Editing a nanobody against a 2Fe-2S ferredoxin

The target was a 2Fe-2S ferredoxin from Alteromonadaceae.

Target sequence: MTIIKYVDAENNVTEVEAETGESIMSLAVNNMVDGIVGECGGAQACATCHCYLDNKYAKHFSEMSEMEEAMLESAPQRTETSRLSCQLMLKDDTPDIEVSLPSSQY

Starting nanobody, numbered sequentially along the chain: QVQLQESGGGLVEAGGSLRLSCLGSGLVSSLFMMGWFRQAPGKEREFVASIFIADGATNYADSVKGRFTISRDNAKNTVYLQMSSLKPEDTAVYYCAGSRIGERKVWGQGTQVTVSS

Backbone model:
């Protein structure tokens, strides 16, 4: 089974069993993980599902779209590894993934 | 402030049923999701079930799917966990939790559920 690890800004780890067809955002929200909000429900109309995805995991997910890039410009604490977690879709062959969370989504 | 208060825990025989309640009070409008976690002695707290406040969509841990049902009474700001086909491994302190935008979850005090074989 695939495990998704969410590491918050204080290095607390929450592990959640992945479900194919869910995004990293929806999995976290459905399991009540702190630090991911997703106010727009993944419609790319907000940046409250901001997370950090290390480059070693990038090949397992779609490249950032222009819409995602535009929304990330409004995300506080944006870095080179920033993604919107609602755009990170889990598949049957997705390996264990770790994402880090910013200290605030606002 | 938001306060959550659980009730309905107790001792029940394996195969039995129990209904937990979680009453929200205070600034309950700040909650977008409510749910249940549990913690058995010597183990980490684990997710059990959740419900979105706006549309009532539910989610369950695999270990409880088909046996537990989460529901909400919108008029009373109360969330329920109907537990059926209880097993000794369901023995734990059950905590109600509420998710707030931009803040850590709020927690209730916990209610003990003990399932005897």
């Amino acid at each position: 089974m695939t495990i998704i690890k969410y590491v918050d800004a204080e290095n607390n780890v929450t592990e959640v069993e992945a479900e194919t067809g869910e995004s990293i955002m929806s999995l976290a929200v459905n399991n009540m993980v702190d630090g991911i909000v997703g106010e727009c429900g993944g419609a790319q109309a907000c940046a409250t599902c901001h997370c950090y995805l290390d480059n070693k995991y990038a090949k397992h997910f779609s490249e950032m779209s222009e819409m995602e890039e535009a929304m990330l410009e409004s995300a506080p604490q944006r870095t080179e590894t920033s993604r919107l977690s609602c755009q990170l879709m889990l598949k049957d062959d997705t390996p264990d993934i770790e994402v880090s969370l910013p200290s605030s989504q606002y | 402030q938001v306060q959550l208060q659980e009730s309905g825990g107790g001792l029940v025989e394996a195969g039995g049923s129990l209904r937990l309640s979680c009453l929200g009070s205070g600034l309950v409008s700040s909650l977008f999701m409510m749910g249940w976690f549990r913690q058995a002695p010597g183990k980490e707290r684990e997710f059990v079930a959740s419900i979105f406040i706006a549309d009532g969509a539910t989610n369950y841990a695999d270990s409880v799917k088909g046996r537990f049902t989460i529901s909400r009474d919108n008029a009373k700001n109360t969330v329920y966990l109907q537990m059926s086909s209880l097993k000794p491994e369901d023995t734990a302190v059950y905590y109600c939790a509420g998710s707030r935008i931009g803040e850590r979850k709020v927690w209730g005090q916990g209610t003990q559920v003990t399932v005897s074989s």

The structures were predicted, and every statement about binding rests on computed assessment of their interfaces rather than on measurement.

1. The first variant combined N59→T in CDR2 with G98→R in CDR3, and the pair was predicted to be strongly affinity-reducing. In the starting design, which served as the reference, N59 hydrogen-bonded to and rested against target N30, while G98 only grazed target M32. The variant could not be placed reliably on the target. Either the shorter threonine or the bulky arginine might have been responsible, and neither was kept.

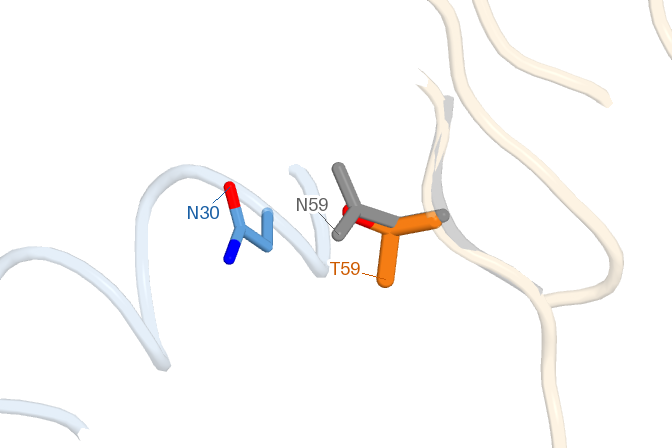
N59→T near target N30, with the variant overlaid on the earlier pose; in the close-ups, the old side chain is gray, the new one orange and target residues blue. Only one of the repeated predictions is pictured each time, with dashes for its possible hydrogen bonds; the text goes by what most predictions agree on, which may be fewer bonds.

2. For N59→H alone, predicted affinity went up. Histidine stayed against target N30 but hydrogen-bonded to target E19 instead, while binder K65 lost its salt bridge to that glutamate. The imidazole ring probably suited the site because it could lie against one residue while donating a hydrogen bond to another. This variant became the reference.

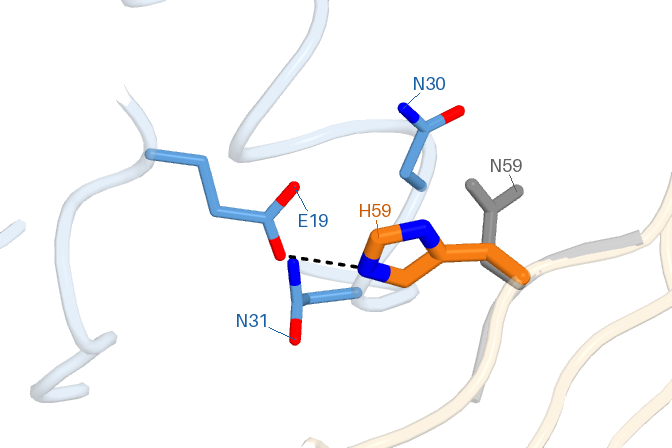
N59→H with target E19, N30 and N31.

3. With K105→G in CDR3, the binder was predicted to hold the target far less tightly. The lysine had packed against target M32 and hydrogen-bonded to its backbone, and had engaged target D34 through both a salt bridge and a backbone hydrogen bond. Glycine removed the side chain and added flexibility, and no dependable binding arrangement emerged. K105 appeared to be an anchor and was retained.

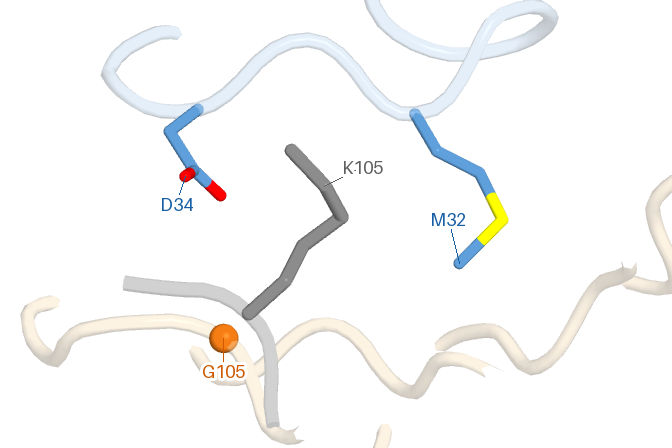
K105→G near target M32 and D34, overlaid on the earlier pose.

4. F52→S in CDR2 and I101→K in CDR3 were together predicted to be strongly affinity-enhancing. F52 had lain against target V29, whereas serine made no consistent contact. Position 101 moved from target Y106 to target V37 and E39, forming a salt bridge with the latter. Lysine plausibly fitted because its hydrocarbon stem could cover the valine while its charged tip met the glutamate. Binder F32 also gained contact with target V37, and binder R104 with target D34. The benefit could not be assigned to either edit alone, and both entered the reference.

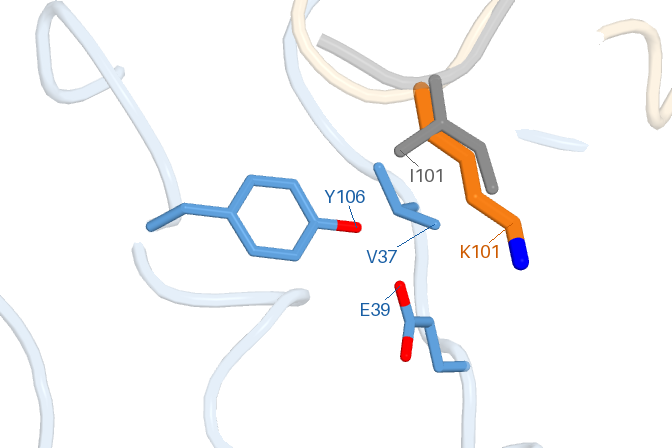
I101→K with target V37, E39 and Y106.

5. For M33→L in CDR1, predicted affinity fell sharply. Leucine touched the same target residues as methionine, V29 and M32, so the contacts did not explain the loss. The flexible, unbranched methionine may have fitted this hydrophobic surface in a way that leucine could not. The reference kept M33.

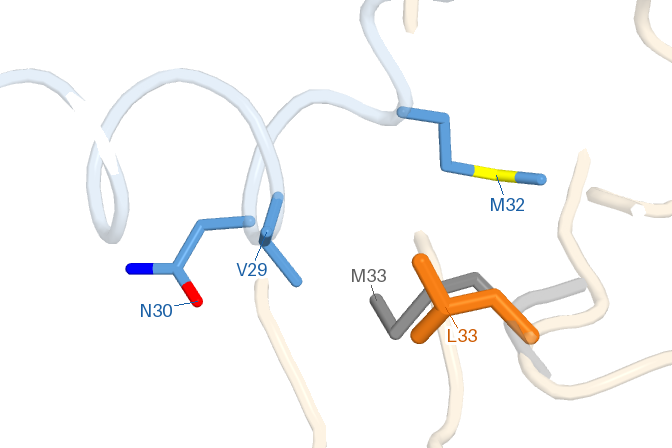
M33→L with target V29, N30 and M32.

6. With G98→V, the binder was expected to bind less tightly. Valine, like glycine, scarcely reached target M32, and the differences lay elsewhere. Binder F32 shifted from target V37 to V29, and the salt bridges from binder K101 to target E39 and from binder R104 to target E10 disappeared. A side chain branched close to the backbone may have disturbed the neighboring loops. The edit was dropped.

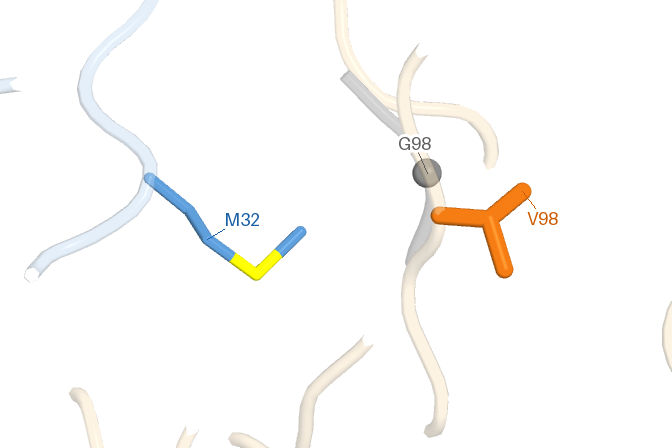
G98→V with target M32.

7. G35→D in CDR1 was classed as strongly affinity-reducing in the prediction. The glycine had made only glancing contact with target M32, yet the aspartate variant had no credible placement on the target. The absence of a side chain may have left room for that methionine, making a charged group there costly. G35 stayed.

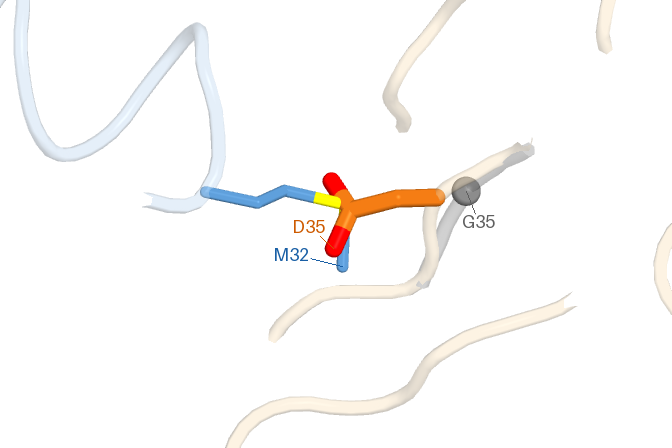
G35→D near target M32, overlaid on the earlier pose.

8. For R104→Y in CDR3, computed affinity dropped steeply. Arginine had formed salt bridges with target D8 and E10 and leaned against target D34. Tyrosine offered bulk but no positive charge to this acidic patch, a likely reason that the model found no reliable complex. The arginine was kept.

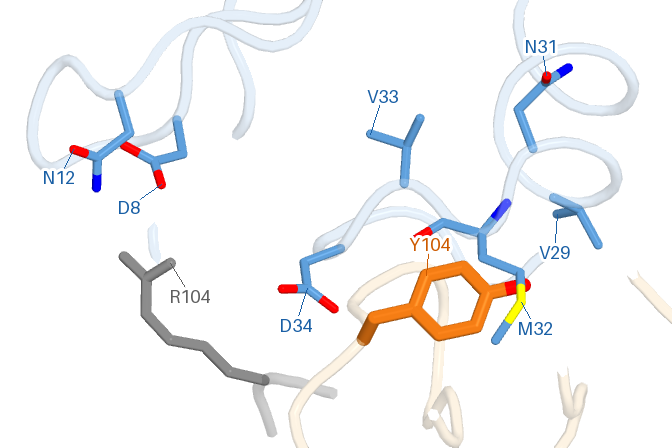
R104→Y overlaid on the earlier pose, among target residues including D8, M32 and D34.

9. With K105→L, the binder appeared in the model to bind far less tightly. In the reference, lysine lay against both target M32 and D34 in addition to making its polar contacts. Leucine could in principle supply nonpolar packing, but no salt bridge, and the binder's position became uncertain, as it had with glycine. The two results suggested that the site needed lysine's reach and positive charge, so K105 remained.

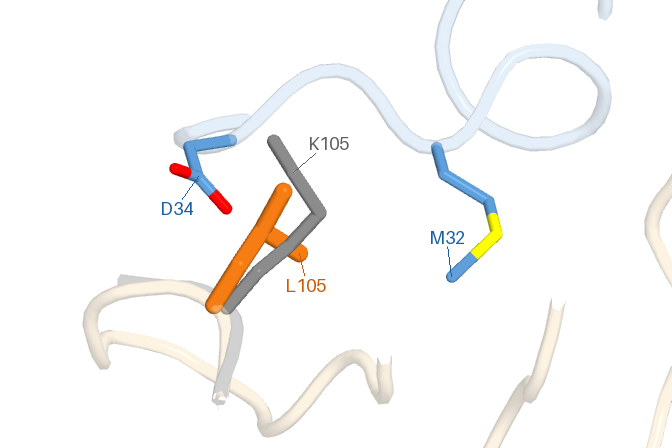
K105→L near target M32 and D34, overlaid on the earlier pose.

10. S99→E and R104→P, both in CDR3, were jointly predicted to be strongly affinity-reducing. Serine had only brushed target M32; glutamate packed against it but brought negative charge close to target D34. Proline made none of the arginine's contacts. Binder F32 and K101 also left target V37, and binder K105 lost its backbone hydrogen bond to target D34. Repulsion, lost salt bridges and a constrained backbone could all have contributed. Neither edit was adopted.

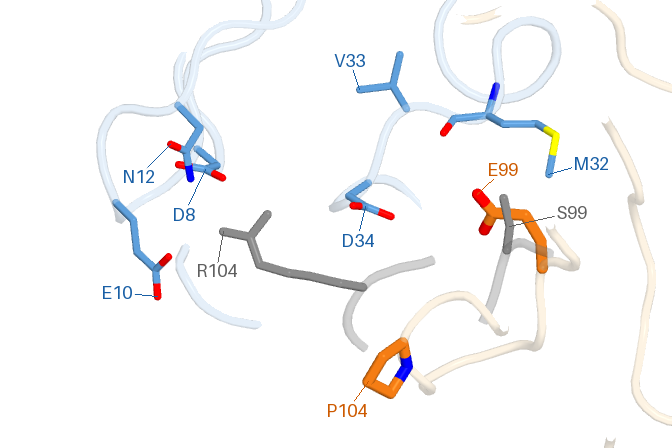
R104→P and S99→E with target residues including D8, E10, M32 and D34.

11. For G98→D, predicted affinity stayed about level. Aspartate remained at the fringe of target M32, and binder K101 lost its salt bridge with target E39. Position 98 could therefore accept a side chain, which suggested that valine's difficulty was one of shape or chemistry rather than size alone. The salt bridge also seemed dispensable here. With no gain, the reference was unchanged.

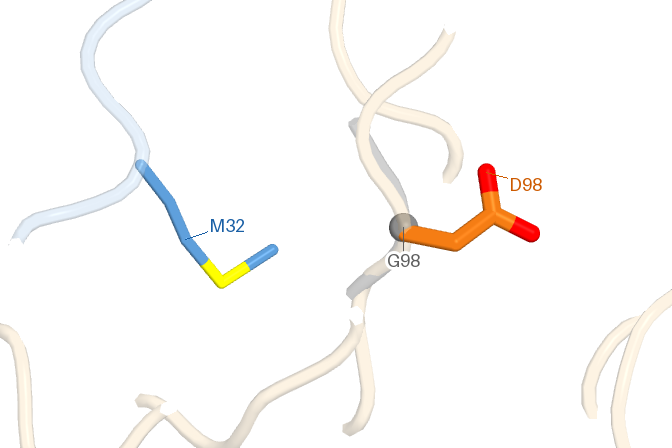
G98→D with target M32.

12. With M34→E in CDR1 and K101→F, the binder was predicted to bind about as tightly as the reference. Binder position 34 hardly met target M32 with either side chain. Phenylalanine preserved the packing against target V37 and E39 but could form no salt bridge. Unless the two edits offset each other, covering this surface mattered more than pairing with its charge. Neither was carried forward.

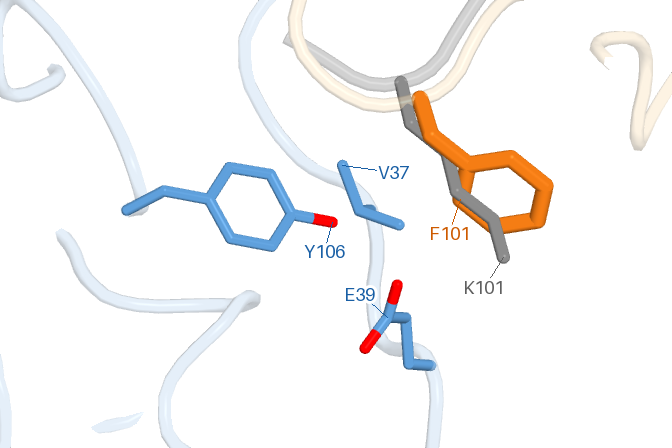
K101→F with target V37, E39 and Y106.

13. F32→Y in CDR1, combined with H59→E, was predicted to be affinity-reducing. Tyrosine exchanged the packing against target V37 for a hydrogen bond to the backbone of target I36. Glutamate still touched target N30, but replaced histidine's hydrogen bond to target E19 with an encounter between like charges. Binder R104 also lost its salt bridge to target D8. Either edit could have outweighed the new hydrogen bond, and both were discarded.

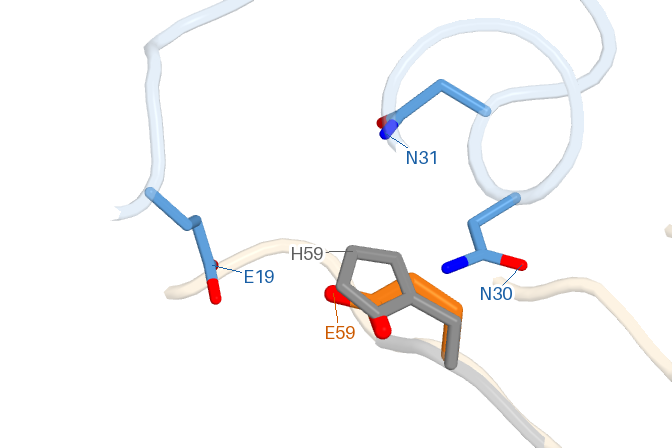
H59→E with target E19, N30 and N31.

14. For F32→I, predicted affinity went down. Isoleucine did not maintain phenylalanine's contact with target V37, and a new contact between binder M33 and target N30 did not make up the difference. Hydrophobicity alone seemed insufficient, since the smaller side chain probably lacked the ring's reach. F32 was retained.

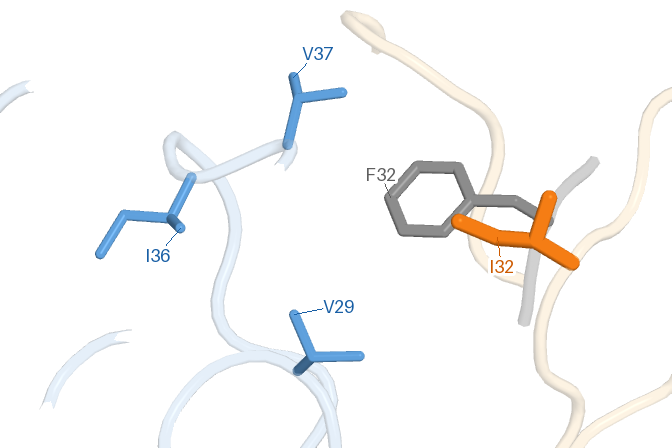
F32→I with target V29, I36 and V37.

15. With G35→T and S99→A, the binder was expected to bind much less tightly. Both original residues had sat at the margin of target M32, and the variant yielded no trustworthy complex. The result agreed with G35→D in suggesting little room at position 35, although loss of the serine hydroxyl might also have mattered. The reference stood.

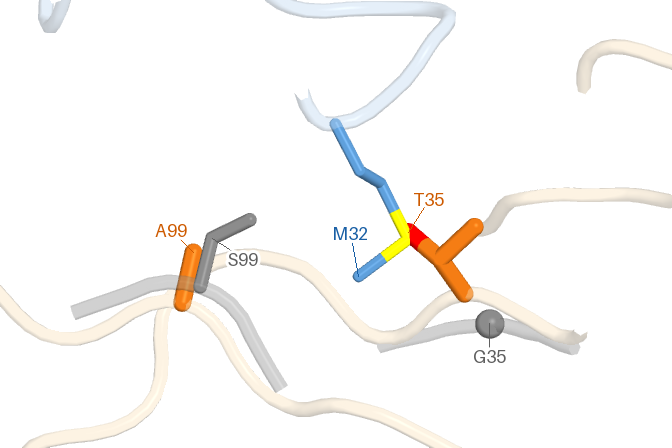
S99→A and G35→T near target M32, overlaid on the earlier pose.

16. H59→N together with S99→G was computed to be strongly affinity-reducing. The restored asparagine rested against target N30 without histidine's hydrogen bond to target E19, and binder K65 regained its salt bridge to that residue. Glycine, like serine, scarcely contacted target M32, but binder F32 lost its packing on target V37 and binder K101 its packing on target E39. A looser CDR3 may have compounded the loss of histidine. Both edits were set aside.

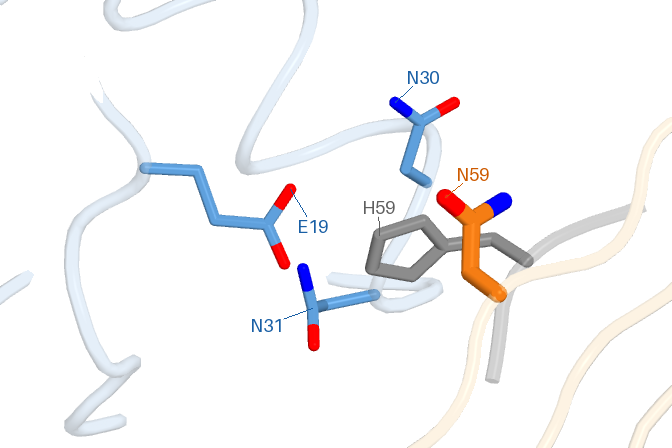
H59→N with target E19, N30 and N31.

17. For G98→M with K105→F, predicted affinity fell far below that of the reference. The edits placed a long side chain where glycine had just skirted target M32, and removed the lysine that gripped target M32 and D34. No reliable binding geometry was found. Because the other replacements of K105 had done the same on their own, the result revealed little about methionine at position 98. Neither edit was kept.

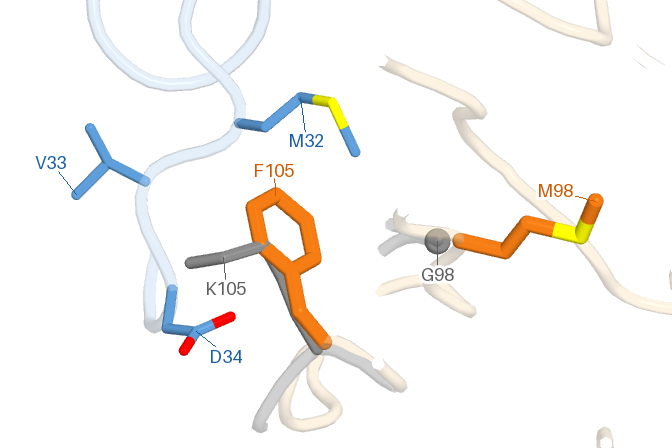
K105→F and G98→M near target M32, V33 and D34, overlaid on the earlier pose.

18. With G102→R in CDR3, the binder was predicted to bind more tightly. Glycine had been only marginally in contact with target Y106, whereas arginine packed against it. A long side chain ending in a flat, positive guanidinium group is well suited to an aromatic ring, and the added contact probably explained the gain. This variant became the reference.

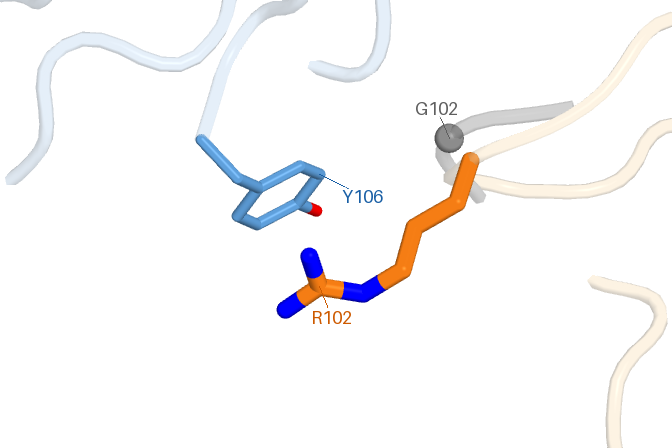
G102→R with target Y106.

That variant was the best design overall. It carried F52→S, N59→H, I101→K and G102→R, had a confidently modelled interface, and was predicted to bind far better than the starting nanobody.

Final sequence: QVQLQESGGGLVEAGGSLRLSCLGSGLVSSLFMMGWFRQAPGKEREFVASISIADGATHYADSVKGRFTISRDNAKNTVYLQMSSLKPEDTAVYYCAGSRKRERKVWGQGTQVTVSS

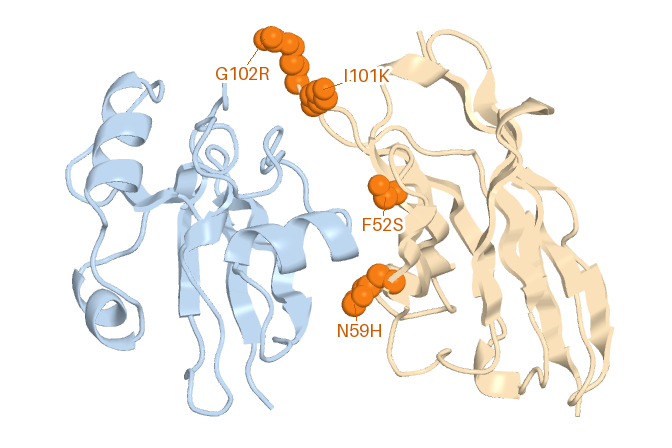
The whole final complex, with the target in pale blue, the binder in pale orange and the side chains that differ from the start as orange spheres.

The predictions favored a binder that surrounded target M32 with mostly nonpolar side chains and met the nearby acidic residues with positive charge. Binder M33, F37, F47 and S50 lay against that methionine, with S50 also hydrogen-bonding to the backbone of target N30. Of these, only M33 was varied, and methionine was much preferred to leucine. Binder K105 at target M32 and D34, and binder R104 at target D8 and D34, appeared to need long, positively charged side chains.

Around this center, the predictions favored histidine at binder position 59 to span target N30 and E19, phenylalanine at 32 to reach target V37, and arginine at 102 to cover target Y106. Position 101 seemed to need a side chain large enough to lie across target V37 and E39, with charge apparently optional. The predictions argued against replacing K105 or R104, adding a side chain at position 35, or placing valine at 98. Acidic residues facing target E19 or D34, and replacements of binder S99, were also disfavored, though these were tested only alongside other edits.